# Shaping a minibinder for the deacylase YbaK

The target, Cys-tRNA(Pro)/Cys-tRNA(Cys) deacylase YbaK from Vibrionaceae: MTSIDTPILSILRDAGIAHRLLPHESEATTILDAATQRGVKPDQLVKSMLLRDMGGQMALACVPGTASVDPKKVRDLLGCRRMTMVDSKHVQSITGYSPGMVTPISVFGMLPIFFDPSLGEFEYINISSGSPMAGVELRFQDLVDFCGPTIADIRRDDETAT

The starting design, an 85-residue minibinder: HYETIDDYVRAFAAKMRELGMTPEDALAFLESPEADAGLAEFFGPEIWGALSPAEREEVKDDIFDYVAEEHVLEMERNGELAPYF

Folding the sequences together gives this model.
């Protein structure tokens, strides 16, 4: 495992938040691959999606790894129109962060953060470490306490849901 | 034919996706001067003509919502969300 030092890890240390690096053998490119390499369940990964509306308002929407964000639910909560995912190729020009640095920890205080309630079904969850070679595990409640998310239904309904 | 407004909305969004339109492409069209004429042609003048200006804007919002939702699913299928976890 190579030495990993990122702004996300610095934030966690400076805040005194207990956490654990979960190294990868190779760069993880999918939720399932990352979960397998970390030895955790896919739904313990926090999938963070940066959204924007047509006026440049942004939000971070977080769901478990096997869920999808519903942009309509997020725009309804914000009271704005026409909200969409920011493509990873545009993240740096819009935020100044590389894509792997867009996490609830790194964007706290910059934009609204939404957590789907299903994230709270796990005591421990994972976020990006800021490196493709590791995730970082921390307590769900510590993450909530640090970044102060709005907890609301923001995940896509299944087609079989009635 | 028993088609709802939402059926037309979903069909238009599906056409935009079939044409390879990104959410940015869809937004540009929906905000363009050509949007009302294009939607009038697709929905038909009887259905579109019965909509108030506010209802027409809601239709555009609903079209965009379907495009944005499907864009998320496409990015997930293509593995293009890796930086976000």
């Amino acid at each position: 495992m190579t030495s990993i030092d990122t702004p996300i890890l610095s934030i966690l240390r400076d805040a005194g938040i207990a956490h654990r690096l979960l190294p990868h053998e190779s760069e993880a490119t999918t939720i399932l691959d990352a979960a397998t390499q970390r030895g955790v369940k896919p739904d313990q990964l926090v999938k963070s999606m940066l959204l924007r509306d047509m006026g440049g308002q942004m939000a971070l929407a977080c769901v478990p790894g096997t869920a999808s964000v519903d942009p309509k639910k997020v725009r309804d909560l914000l009271g704005c129109r026409r909200m969409t995912m920011v493509d990873s190729k545009h993240v740096q020009s819009i935020t100044g962060y590389s894509p792997g640095m867009v996490t609830p920890i790194s964007v706290f205080g910059m934009l609204p953060i939404f957590f789907d309630p299903s994230l709270g079904e796990f005591e421990y969850i994972n976020i990006s470490s800021g490196s493709p070679m590791a995730g970082v595990e921390l307590r769900f409640q510590d993450l909530v306490d640090f970044c102060g998310p709005t907890i609301a239904d923001i995940r896509r309904d299944d087609e079989t849901a009635t | 034919h028993y088609e709802t407004i939402d059926d037309y909305v979903r069909a238009f969004a599906a056409k935009m996706r079939e044409l390879g339109m990104t959410p940015e492409d869809a937004l540009a069209f929906l905000e363009s001067p050509e949007a009302d004429a294009g939607l009038a042609e697709f929905f038909g003048p009887e259905i579109w003509g019965a909509l108030s200006p506010a209802e027409r804007e809601e239709v555009k919002d609903d079209i965009f919502d379907y495009v944005a939702e499907e864009h998320v699913l496409e990015m997930e299928r293509n593995g293009e969300l890796a930086p976000y976890f």

The target site combines strands around S48 and T84, nonpolar side chains such as I31, L45, M49 and M85, and the positively charged K47, R75, R81, R82 and R156. The binder meets it with helix 2, helix 5 and a C-terminal tail. Every structure and outcome here comes from computational prediction, not measurement. Each round mutates the baseline, the best design so far.

## The helices and the tail

Round 1. Binder F64, in helix 5, rests against target R82, M83 and T84. What does the bulkier ring of F64->W do?

Result: The modelled interface deteriorates sharply. Tryptophan keeps those partners and reaches target M54, but binder P23 loses target T84 and binder A68 loses target P71. The extra bulk probably unsettles the fit nearby.

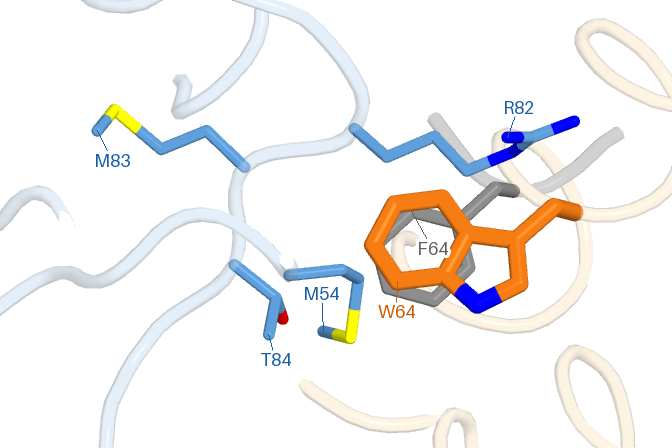
F64->W beside target M54, R82, M83 and T84, with the old side chain gray, the new one orange and target residues blue. Only one of the repeated predictions is pictured each time, with dashes for its possible hydrogen bonds; the text follows the consensus of the predictions, so the two can differ.

Round 2. Binder K60, in helix 5, only grazes target R82, as loop residue G79 does target T29. How does K60->D + G79->K fare?

Result: The ranking hardly moves, and the baseline stays. D60 forms a salt bridge with target R82 and K79 lies against target T30. Binder E57 loses its own bridge to R82, however, so gains and losses may cancel.

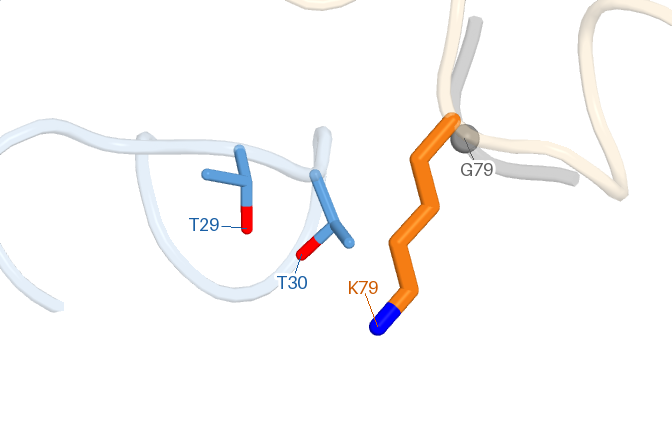
G79->K with target T29 and T30.

Round 3. Binder E31, in helix 2, brushes target R82. The terminal F85 nestles among target T30, I31, A34 and L45, its backbone hydrogen-bonded to R38. What follows from E31->W + F85->Y?

Result: The pair ranks lower. W31 leans on target R82, while Y85 keeps the old contacts and adds a hydrogen bond to the backbone of target I31. The binder's E57 bridge to R82 disappears, which may contribute, but neither mutation can be blamed separately.

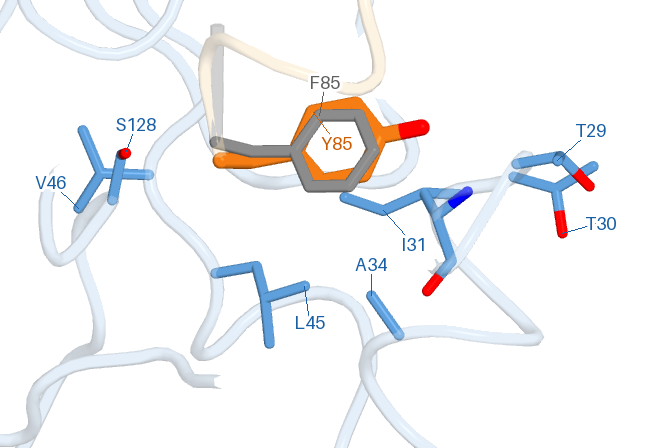
F85->Y among target residues including T30, I31, A34 and L45.

Round 4. In the tail, binder Y84 makes a backbone-to-backbone hydrogen bond with target S48 and touches V102. Where does Y84->M leave the design?

Result: It underperforms badly in silico. Methionine keeps both interactions and also presses against target S48, M49 and P99, while binder A82 and P83 lose their former partners. A flexible chain may position the tail less well than a flat ring, despite touching more.

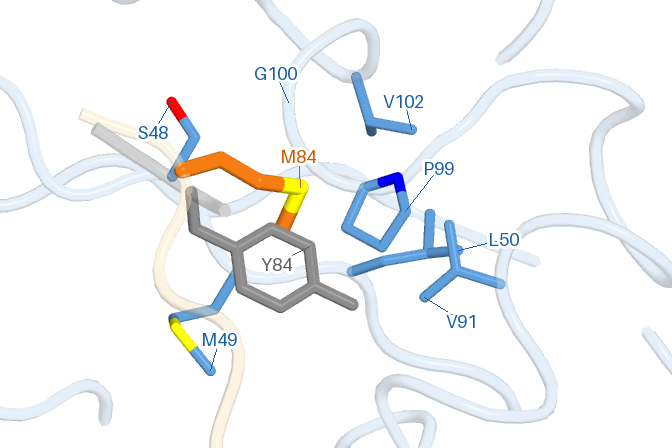
Y84->M with target residues including S48, M49, P99 and V102.

## The polar contacts of helix 5

Round 5. Binder E76 forms a salt bridge with target K47 and a hydrogen bond with S68. What happens with E76->P?

Result: The variant is far inferior by the score, and the prediction cannot place it reliably. Proline can make neither side-chain interaction and lacks the backbone NH that a helix uses, so both effects may count.

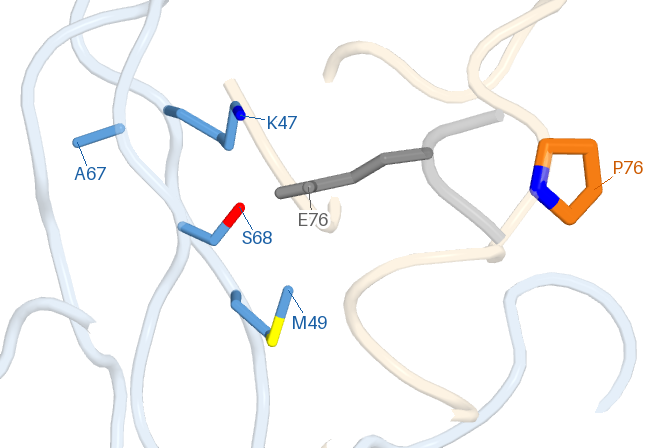
E76->P, overlaid on the baseline's pose, with target K47, M49, A67 and S68.

Round 6. Binder D65 lies against target K72 and R75, forming a salt bridge with the latter. D65->E keeps the charge and adds one methylene; what is the effect?

Result: The design ranks much lower, with no trustworthy pose from which to read contacts. The spacing here may suit only the shorter acid: equal charge does not mean equal geometry.

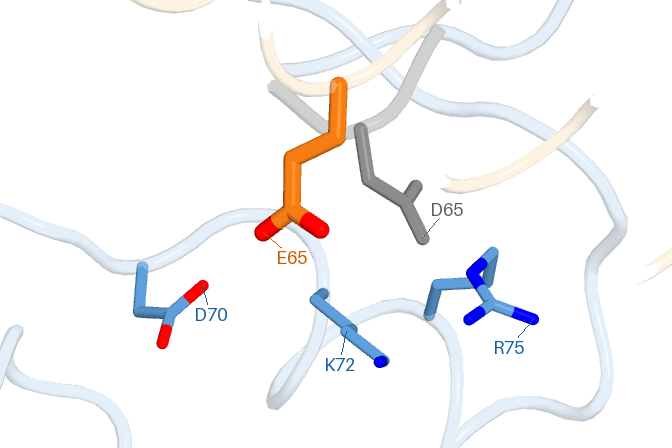
D65->E near target D70, K72 and R75.

## The tail and helix 2

Round 7. Binder Y84 still bonds to the backbone of target S48 and contacts V102. What does the charge of Y84->E bring?

Result: The modelled interface deteriorates greatly. Glutamate retains both contacts and hydrogen-bonds to the backbone of target G100, but the pose shifts and binder A68 leaves target P71 and T84. Taken with methionine, this suggests that the ring matters and the backbone bond alone is insufficient.

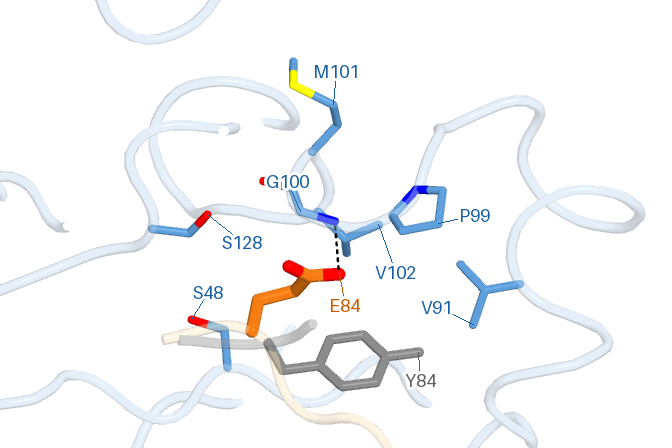
Y84->E with target residues including S48, G100 and V102.

Round 8. Binder P23, in helix 2, sits against target T84. How does P23->K compare?

Result: It falls far down the ranking. Lysine still touches T84 and gains a hydrogen bond to the backbone of target M85, yet binder F64 loses target M83 and binder A68 loses target P71 and T84. The compact, rigid proline may help both helices sit together on this strand.

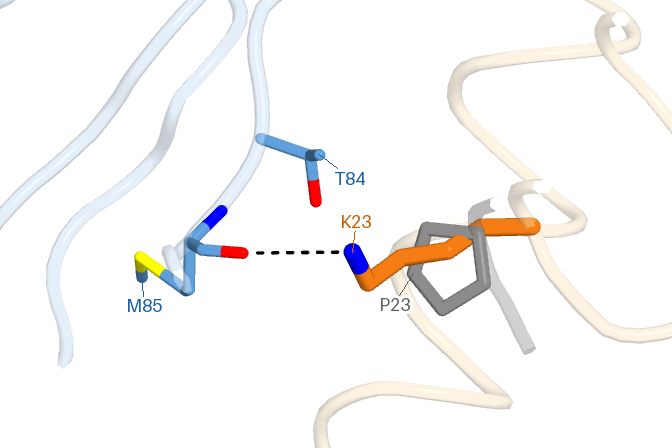
P23->K beside target T84 and M85.

Round 9. Binder P83, in the tail, rests on target P99. What comes of removing its ring with P83->G?

Result: The variant outperforms the baseline in silico and replaces it. Glycine only skims target P99, G100 and S128, while neighbouring binder Y84 trades target V102 for S88. The added backbone freedom plausibly lets the tail settle more comfortably.

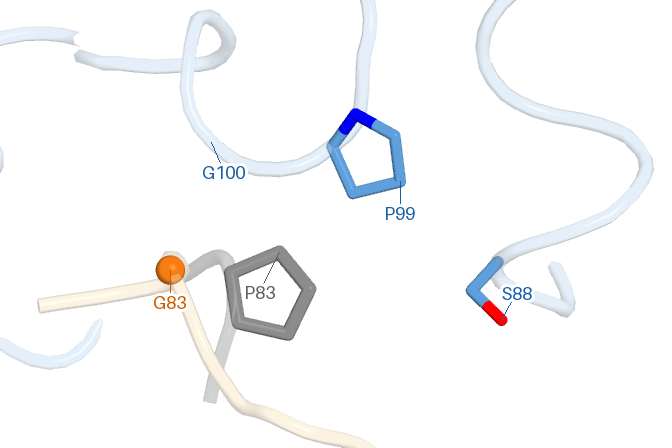
P83->G with target S88, P99 and G100.

## The face of helix 5, and helix 1

Round 10. In the baseline carrying G83, binder E76 still pairs with target K47 and S68. What does the helix-friendly, nonpolar E76->L do?

Result: It underperforms by a wide margin, and its pose is uncertain. Since leucine suits a helix, proline's backbone effect cannot explain both outcomes. The shared loss of the carboxylate that engages target K47 and S68 is the likelier cause.

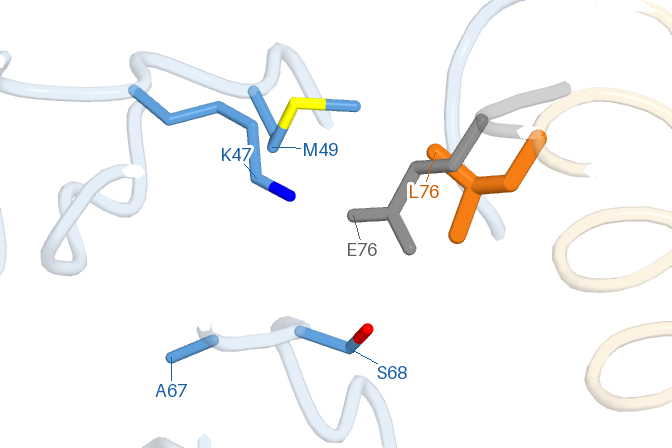
E76->L near target K47, M49, A67 and S68.

Round 11. Binder E69 lies against target R156 and forms a salt bridge with it. How does the uncharged E69->Q fare?

Result: The modelled interface improves, and Q69 joins the baseline. Glutamine hydrogen-bonds to target D70, while its backbone bonds to R156. Binder E70 takes over the salt bridge with R156. The amide probably suits an acidic neighbour better, and the arginine still has a partner.

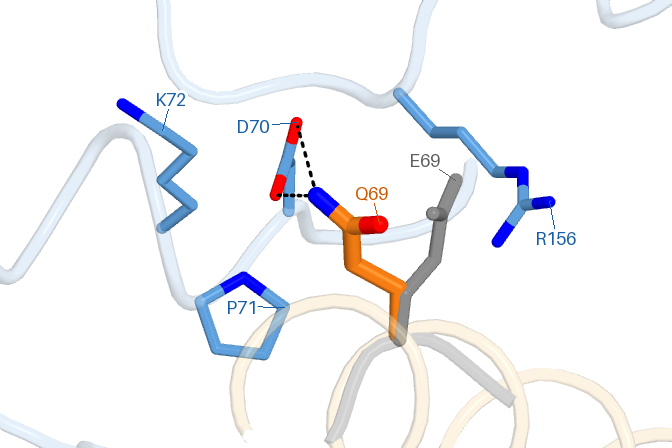
E69->Q with target D70, P71, K72 and R156.

Round 12. Binder D6, in helix 1, has no persistent contact with the target. Does D6->E register?

Result: The two designs are about level, so D6 stays. Glutamate makes no lasting contact either. The same swap that is costly at binder position 65 seems harmless away from the interface.

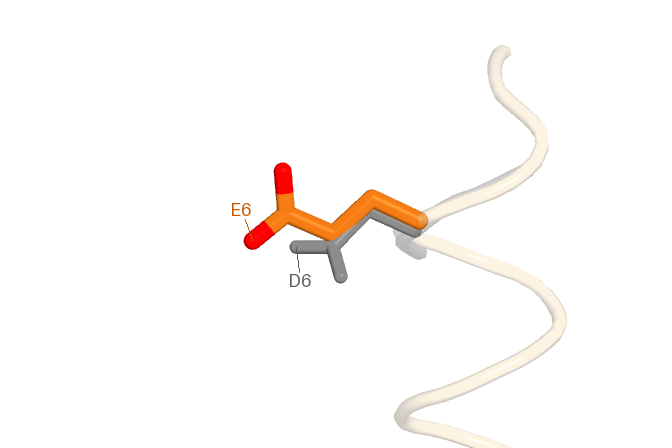
D6->E, with no target residue near enough to draw.

Round 13. Binder Q69 hydrogen-bonds to target D70 and, through its backbone, to R156. What about the shorter, charged Q69->D?

Result: This design is markedly inferior by the score. Aspartate forms a salt bridge with target R156 but sits close to the like charge of target D70, and binder E70 loses its bridge. Both acids trail glutamine here, which suggests that avoiding repulsion matters more than pairing with the arginine from this position.

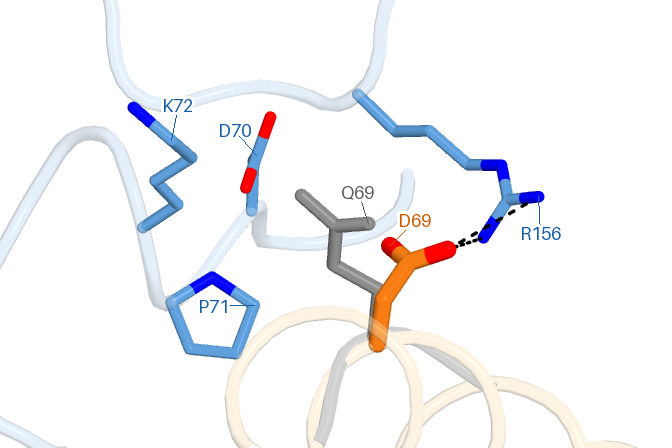
Q69->D with target D70, P71, K72 and R156.

Round 14. Binder K15, in helix 1, makes no consistent target contact. What does trimming it with K15->A change?

Result: The ranking is essentially unchanged, and the baseline is kept. Alanine is likewise out of contact, and although binder Y84 loses target M49, position 15 appears to matter little.

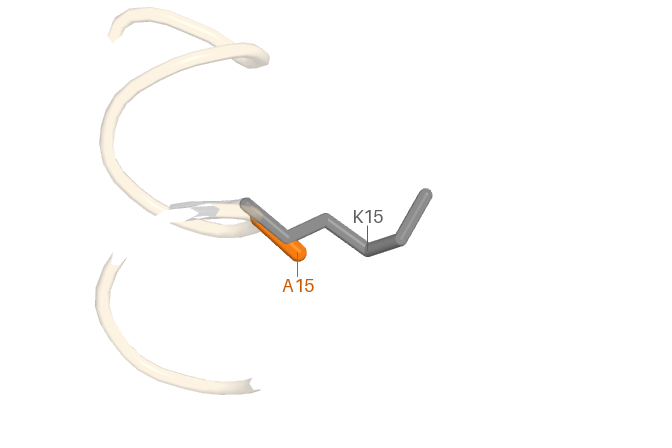
K15->A, with no target residue within drawing range.

Round 15. Binder H71, in helix 5, touches target M85 and hydrogen-bonds to D87, while binder K15 remains off the interface. What does K15->A + H71->Y give?

Result: The pair ranks higher and becomes the baseline. Tyrosine stays on target M85 without the bond to D87. In helix 2, binder L27 moves onto target T84 in place of P23, and binder E31 gains a salt bridge with target R52. Because K15->A alone is neutral, H71->Y probably supplies the gain, perhaps because a larger aromatic ring suits methionine.

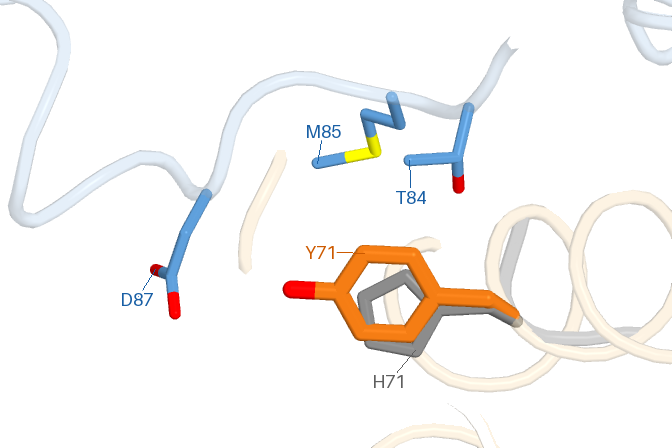
H71->Y with target T84, M85 and D87.

## The whole interface

The best design carries K15->A + E69->Q + H71->Y + P83->G. It ranks far above the start, and its interface is predicted with confidence.

Its sequence: HYETIDDYVRAFAAAMRELGMTPEDALAFLESPEADAGLAEFFGPEIWGALSPAEREEVKDDIFDYVAQEYVLEMERNGELAGYF

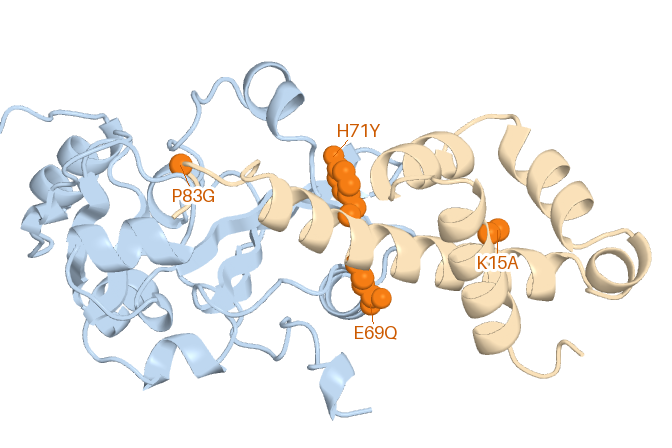
The final complex, with the target pale blue, the binder pale orange and side chains that differ from the start as orange spheres.

The predictions favor a helix 5 that matches the target's charges precisely: aspartate at binder position 65 for target R75, glutamate at 76 for target K47 and S68, and neutral glutamine at 69 beside target D70, leaving target R156 to binder E70. Binder E57 and D61 also pair with target R81 and R82, though neither is varied here.

For packing, they favor phenylalanine at binder position 64 against target R82 to T84, probably tyrosine at 71 on target M85, and proline over lysine at 23. In the tail, they favor a flexible glycine at 83 and tyrosine at 84, whose backbone pairs with target S48. Binder F85 remains against target I31, A34 and L45.

The predictions argue against extra bulk at binder position 64, a longer acid at 65, negative charge at 69, and loss of the carboxylate at 76 or the ring at 84. A new contact is no guarantee of stronger predicted binding, since it often comes at the expense of contacts elsewhere.